Fitting a nanobody to the mixed surface of a ParE toxin

A surface that mixes charged side chains, greasy patches and exposed backbone asks several things of a binder at once. Nonpolar groups need a close fit, while polar groups that lose their water need new hydrogen-bond partners. The target here, toxin ParE1/3/4 from Rhizobiaceae, poses this problem to a nanobody. All structures and binding outcomes below come from computational prediction, with nothing measured in the lab.

The target sequence: MTDRPVRFTPEANADLTELFDYLAPRAGSTIALKYVRDIHGYCLGFALFPERGFAREDLRPGLRVVGFRRRASIVFQVKDEQVTIIRIFHHGRDVRISEESPTPPRRPPRRRGSSGA

The starting nanobody: EVQLVESGGGVVQPGRSLRLSCAASGFTISESEMHWVRQAPGKGLEWIGNIGSSGYIEYNPSLKSLVTISRDDSTNTLYLQMNSLRAEDTAIYYCARPEEDGGFFQMFYKVKLSWGKGTLVTVSS

In silico complex, binder last:
């Protein structure tokens, strides 16, 4: 098995940007950037060994979820040709606006834009 | 230029322990994510674990009771302690450093690994 490229969805990149925006006023830009860099670098390591965390084949073939330092959950999908980082959830309060469904948010009237889902 | 040199391999009996070293030059290991991997004869690469820039460590779950990763920043050296060695642990052991060529927040990354030459561990009676 050779190295696979790693792709971040637009949503995953937005998740990282939102995490930076959340942390920077609280801990300073230097600390916030380092934390976001650490998560990002961790995700790039999936090119080497993608079989981290828990498999969720029940939801989608190749889907996996891994925790990072108990503060973030990374949802990614492993395929023969690439690894896709789908979402990066920070365990802050913003993800828990719809507290009833921690994994599949069914009623995201404010944060989500539209019809997909 | 980045250079990684593994050492400490050899022939050991089952049940024994062994410590491997990875001497790094051309970069600072405390600023990088460093990995241990191995390749058994006729098999693919198997990830052992990593240590990140902030010192966090993650192990392959099937190996975590048998291995310990550490590093010494003052000597720029990565270590792998292996305990209770079994015949199936016979492999060439490598340290590796992922490299990226792009900036932050790109949608697509090509990831390359810098590898050492490896050190052979043979577990045999």
């Amino acid at each position: 098995m050779t190295d696979r490229p790693v792709r971040f969805t637009p949503e995953a990149n937005a998740d990282l940007t939102e995490l930076f925006d959340y942390l920077a006023p609280r801990a300073g830009s230097t600390i916030a950037l380092k934390y976001v860099r650490d998560i990002h670098g961790y995700c790039l390591g999936f090119a080497l060994f993608p079989e981290r965390g828990f498999a969720r084949e029940d939801l989608r073939p190749g889907l996996r979820v891994v925790g990072f330092r108990r503060r973030a959950s990374i949802v990614f999908q492993v395929k023969d040709e690439q690894v896709t980082i789908i979402r990066i959830f920070h365990h802050g309060r913003d993800v828990r606006i719809s507290e009833e469904s921690p994994t599949p948010p069914r009623r995201p009237p404010r944060r989500r834009g539209s019809s997909g889902a | 230029e980045v250079q990684l040199v593994e050492s400490g391999g050899g022939v050991v009996q089952p049940g024994r322990s062994l410590r491997l070293s990875c001497a790094a030059s051309g970069f600072t290991i405390s600023e990088s994510e460093m990995h241990w991997v191995r390749q058994a004869p006729g098999k693919g690469l198997e990830w052992i674990g990593n240590i990140g820039s902030s010192g966090y460590i993650e192990y392959n779950p099937s190996l975590k009771s048998l291995v310990t990763i550490s590093r010494d920043d003052s000597t720029n050296t990565l270590y792998l302690q292996m305990n209770s060695l079994r015949a199936e642990d016979t492999a060439i052991y490598y340290c590796a450093r992922p490299e990226e060529d792009g900036g932050f927040f790109q949608m697509f990354y090509k990831v390359k690994l810098s590898w050492g030459k490896g050190t052979l561990v043979t577990v045999s009676s």

Residues are numbered sequentially along each chain, without an antibody numbering scheme. At the start, the binder's CDR3 loop pairs with the backbone of target Val6 and Phe8 and lies against the helix bearing His40 and Leu44. CDR2 sits near target Asp38 and Arg69. Each variant is made from, and compared with, the best design so far, called the parent.

The first variant combines F105H and V111L in CDR3. Binder Phe105 touches target Leu16 and makes a backbone hydrogen bond with Asn13, while binder Val111 rests on target Leu44 and Ala47. The pair is predicted to be tolerated, without a gain, so the parent stays. The pose shifts: His105 has no lasting contact, and Leu111 meets target Phe8 and Leu44. A new salt bridge from binder Glu33 to target Arg69 may help offset the losses.

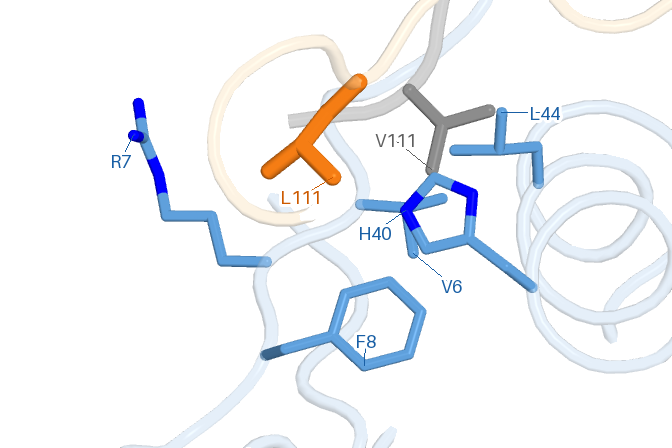
V111L near target Phe8 and Leu44, with the old binder laid onto the new pose; close-ups show the old side chain in gray, the new in orange and target residues in blue. Only one of the repeated predictions is pictured each time, with dashes for its possible hydrogen bonds; the description keeps to bonds found in a majority of the models.

P98Q replaces a CDR3 proline that has no consistent contact with the target. The variant ranks better and becomes the parent. Gln98 hydrogen-bonds to the backbone of target Gly41 and lies against Leu44. Glycine leaves a helix backbone unusually accessible, and the glutamine amide probably exploits this with a donor that proline lacks.

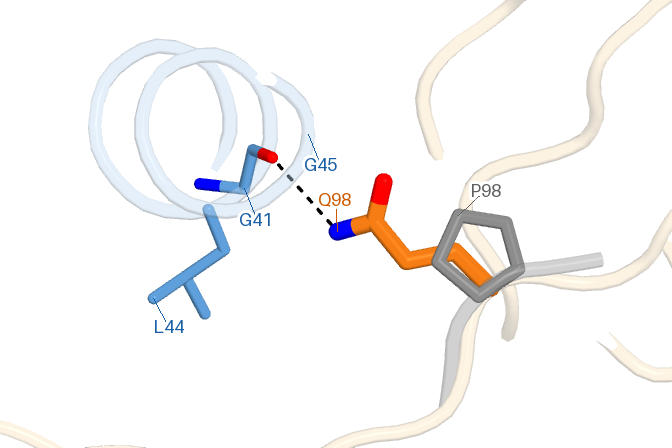
P98Q beside target Gly41, Leu44 and Gly45.

In CDR2, E58W changes a glutamate that leans on target Tyr42. Predicted affinity is essentially unchanged, and the mutation is not kept. The tryptophan reaches target Phe68 and Arg69 as well, but binder Tyr56 loses Phe68, so one contact may simply replace another.

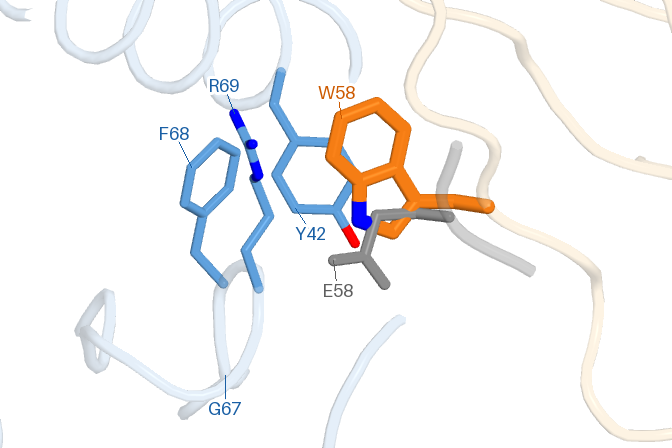
E58W with target Tyr42, Phe68 and Arg69.

S54R, Y56V, E58V and Q98L come together. In the parent, Ser54 hydrogen-bonds to target Asp38, Tyr56 touches target Asp38, Phe68 and Arg69, Glu58 meets target Tyr42, and Gln98 bonds to target Gly41. The combination is predicted to be severely damaging. No reliable binding geometry emerges. Removing several hydrogen-bonding side chains at once is a plausible cause, but no single mutation can be blamed.

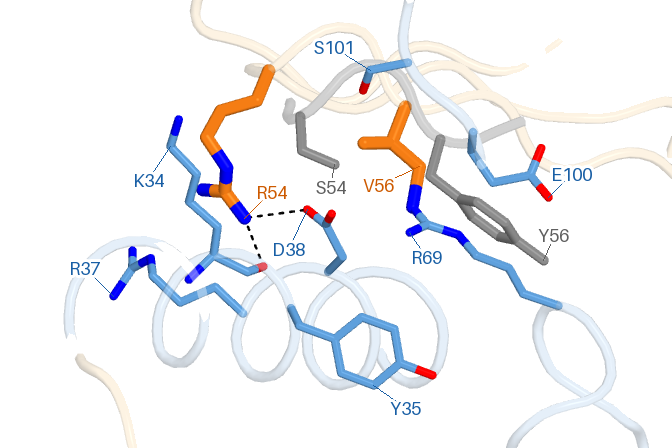
Y56V and S54R near target Lys34, Asp38 and Arg69.

V111Q alters the binder valine that sits among target Leu44, Ala47 and Leu48. Predicted affinity decreases sharply, and the nanobody can no longer be placed with confidence. These hydrocarbon side chains probably offer an amide nothing in return for the water it must shed.

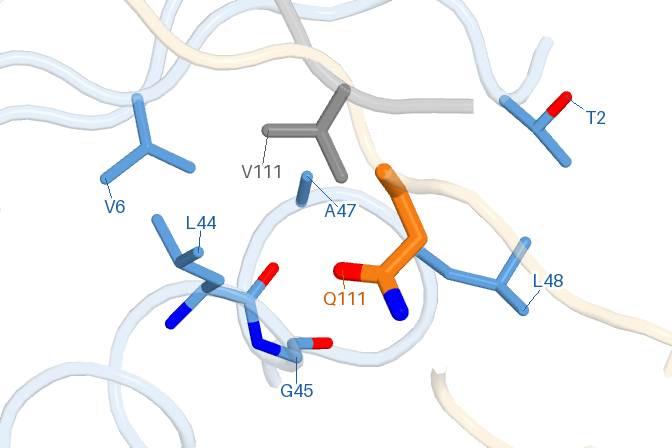
V111Q among target Val6, Leu44, Ala47 and Leu48.

S54L and Y56N replace the binder residues that hydrogen-bond to target Asp38 and the backbone of Arg69, respectively. This variant ranks worse. Leu54 touches target Lys34 and Tyr35, and Asn56 still reaches target Phe68 and Arg69, but both hydrogen bonds are gone. The new packing apparently does not repay their loss.

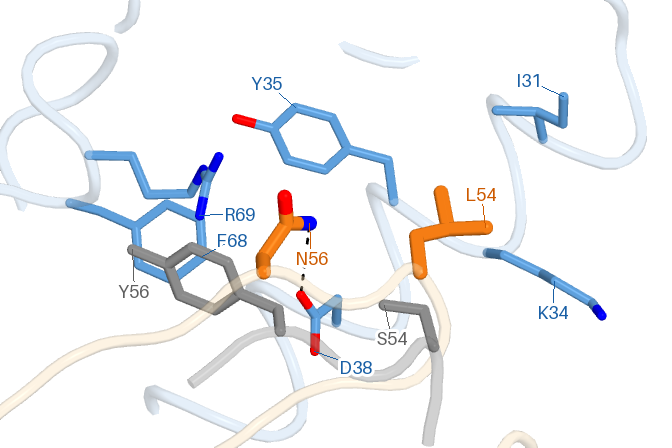
Y56N and S54L with target Lys34, Tyr35, Asp38, Phe68 and Arg69.

F104I and F108Y change two CDR3 phenylalanines, the first lying on target Arg37 and His40, the second on target Arg7. The calculation favors the pair, and both are carried forward. Ile104 contacts target Val36 and His40, Tyr108 stays on target Arg7, and binder Phe105 regains its backbone hydrogen bond with target Asn13. A branched aliphatic group may fit this helix better, though either mutation could be responsible.

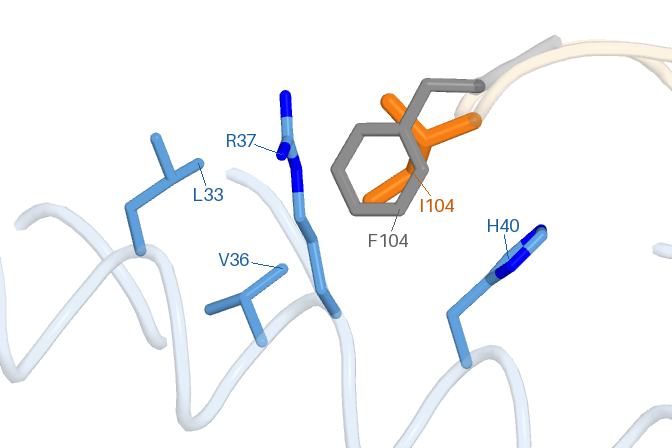
F104I against target Leu33, Val36, Arg37 and His40.

Y56D and F105D put acids in place of rings that touch target Phe68 and Arg69, and target Asn13, respectively. Together they are predicted to destabilize the complex. Asp56 forms a salt bridge with target Arg69, but Asp105 finds no stable partner, and binder Ile104 lets go of target Val36 and His40. Charge pairing seems not to compensate for the lost packing.

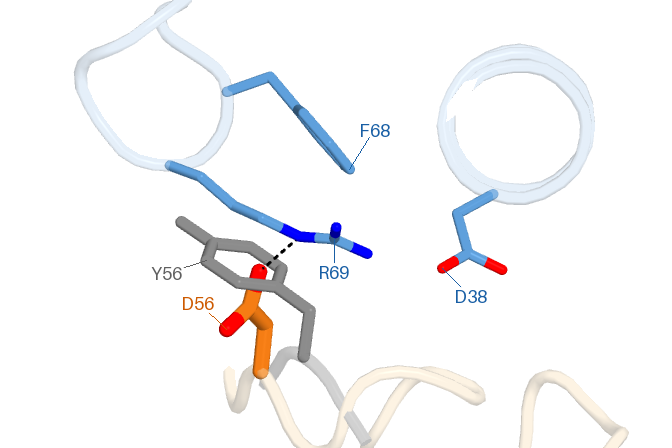
Y56D near target Asp38, Phe68 and Arg69.

G52F in CDR2 and K110R in CDR3 change two residues with no persistent target contacts. Predicted affinity increases, making this the parent. Phe52 settles against target Asp38, Tyr42 and Phe68, and binder Trp47 also gains contact with that tyrosine, while Arg110 remains unengaged. Filling space beside the target's aromatic rings is the likelier explanation, although G52F is not tested alone.

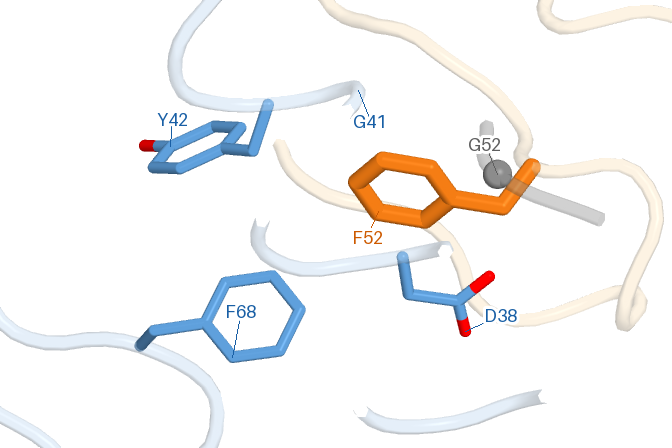
G52F with target Asp38, Gly41, Tyr42 and Phe68.

Another variant combines F52L, S54T, Y56I and Y109L. It alters that new ring, the serine bonded to target Asp38, the tyrosine on target Arg69, and a CDR3 tyrosine that lies among target Phe8, His40 and Leu44. It is disfavored by the calculation. Leu52 retains only target Tyr42, while Thr54 and Ile56 touch target Arg69. Leu109 preserves the packing and backbone pairing, but the hydrogen bonds to target His40 and Asp38 disappear. Several small losses may add up.

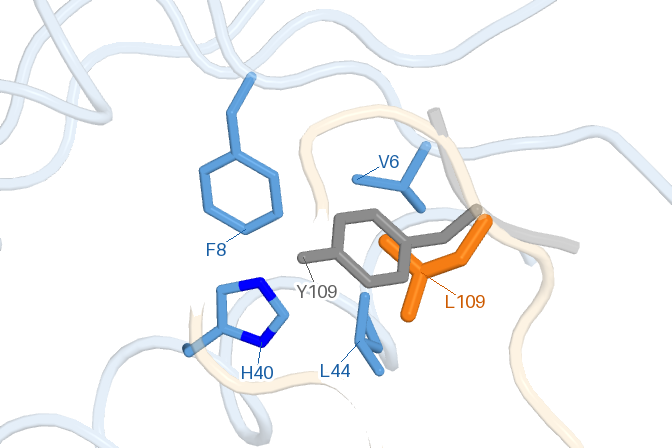
Y109L among target Val6, Phe8, His40 and Leu44.

V111W enlarges the binder side chain resting on target Leu44 and Ala47. It ranks far worse. The tryptophan contacts target Leu44, Gly45 and Leu48, but binder Leu113 loses target Leu48 and binder Trp115 loses target Phe49. The indole is probably too bulky, displacing its neighbors to make room.

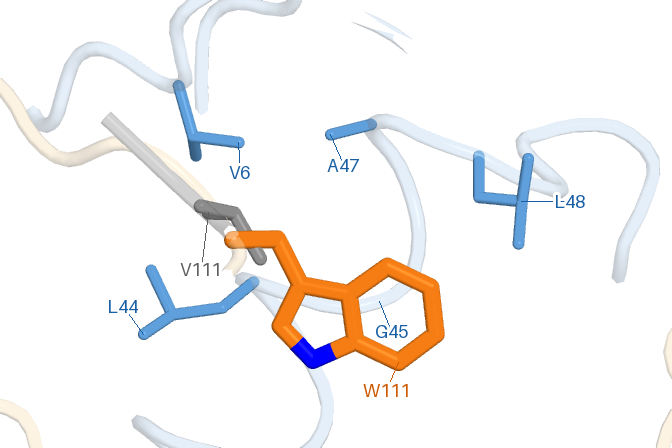
V111W beside target Leu44, Gly45, Ala47 and Leu48.

G103D, Q106G, M107P and V111P all fall in CDR3. Gly103 grazes target His40, Gln106 and Met107 make backbone hydrogen bonds with target Asn13 and Phe8, and Val111 sits on target Leu44 and Ala47. The set is predicted to be advantageous, and all four join the parent. Both hydrogen bonds survive, Asp103 stays peripheral, and Pro111 adds target Val6 to the valine's contacts. Binder Asp101 and Gly102 gain backbone hydrogen bonds with target Arg37. The prolines may hold the loop in a suitable shape, but the individual contributions cannot be separated.

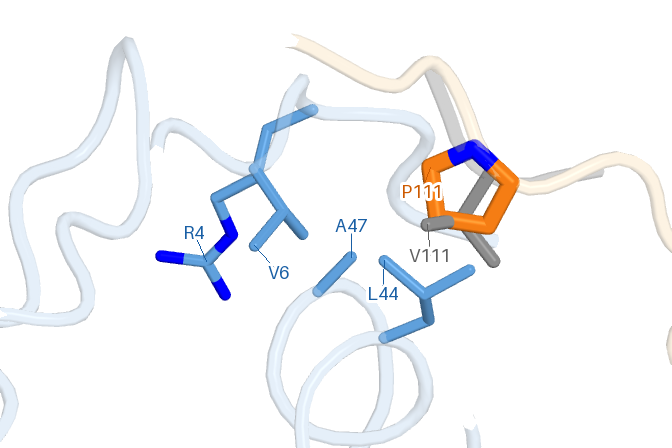
V111P near target Val6, Leu44 and Ala47, with the old binder laid onto the new pose.

Y56G and Y108R replace two binder tyrosines, one on target Arg69 and the other on target Pro5 and Arg7. The calculation strongly disfavors this variant and finds no convincing way to dock it. Glycine removes a packing surface, and the new arginine might be repelled by target Arg7. Either could matter.

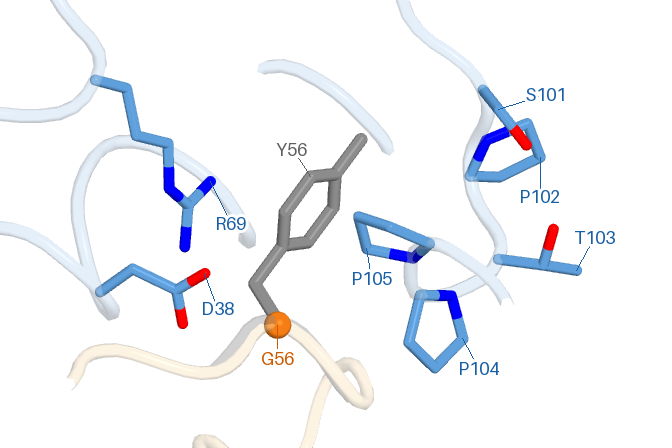
Y56G near target Asp38 and Arg69, with the variant laid onto the parent's pose.

G106M and R110I change the binder glycine that hydrogen-bonds through its backbone to target Asn13 and the arginine that now lies on target Pro5. Predicted affinity decreases. Both replacements only brush the target, and that hydrogen bond is lost. Since glutamine also supported the bond, glycine is not essential for it, though its flexibility may help next to binder Pro107.

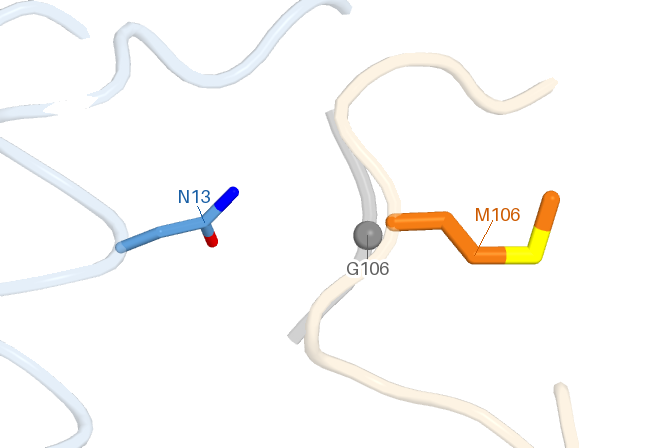
G106M beside target Asn13.

E58A trims the binder glutamate lying against target Tyr42. The variant ranks about level with the parent, which is retained. Alanine hardly reaches the ring. Together with the tryptophan result, this suggests that the side chain at binder position 58 contributes little.

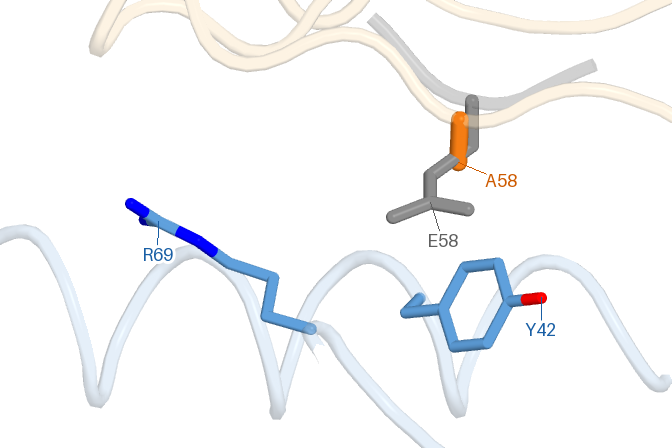
E58A with target Tyr42 and Arg69.

Y56L and P111S replace the binder tyrosine on target Arg69 and the proline among target Val6, Leu44 and Ala47. The pair is predicted to destabilize the complex greatly, leaving no trustworthy pose to inspect. A polar serine on this greasy patch recalls V111Q, although losing the tyrosine may also contribute.

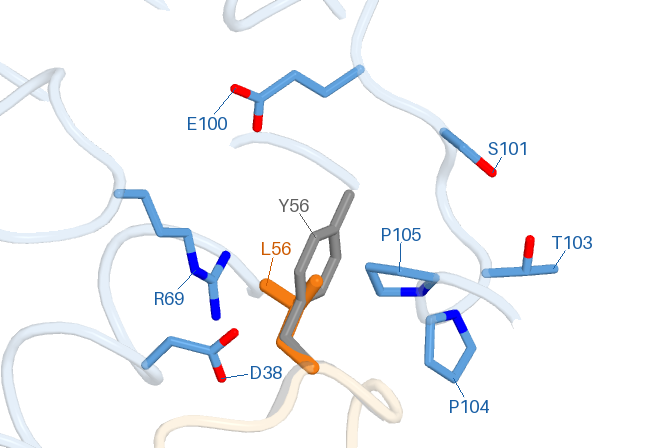
Y56L near target Asp38 and Arg69, with the variant laid onto the parent's pose.

The best design overall carries G52F, P98Q, G103D, F104I, Q106G, M107P, F108Y, K110R and V111P. It ranks far better than the start, and its interface is predicted with confidence.

Its sequence: EVQLVESGGGVVQPGRSLRLSCAASGFTISESEMHWVRQAPGKGLEWIGNIFSSGYIEYNPSLKSLVTISRDDSTNTLYLQMNSLRAEDTAIYYCARQEEDGDIFGPYYRPKLSWGKGTLVTVSS

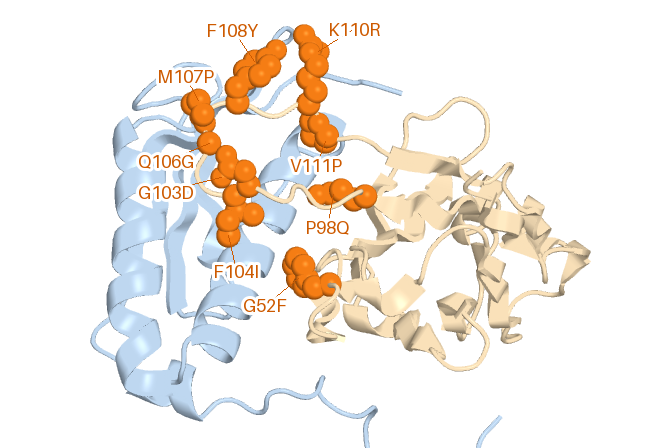
The final complex, with the target in pale blue, the binder in pale orange and the side chains that differ from the start as orange spheres.

The predictions favor a binder whose CDR3 pairs with the backbone of target Val6 and Phe8, through binder positions 109 and 107, while covering the neighboring helix. The clearest single gain is glutamine at binder position 98, which reaches the backbone of target Gly41. Binder position 111 suits a modestly sized nonpolar residue against target Leu44: valine, proline or, with a shifted pose, leucine.

With less certainty, because the mutations come in groups, the predictions favor binder Phe52 against target Tyr42 and Phe68, binder Ser54 bonded to target Asp38, hydrophobic residues at binder positions 104 and 105, and tyrosines at 56, 108 and 109. Every variant that replaces binder Tyr56 ranks lower, whereas position 58 accepts both large and small side chains. The calculations argue against polar or very bulky residues at binder position 111, and against giving up aromatic packing or existing hydrogen bonds merely to add a charge or another contact.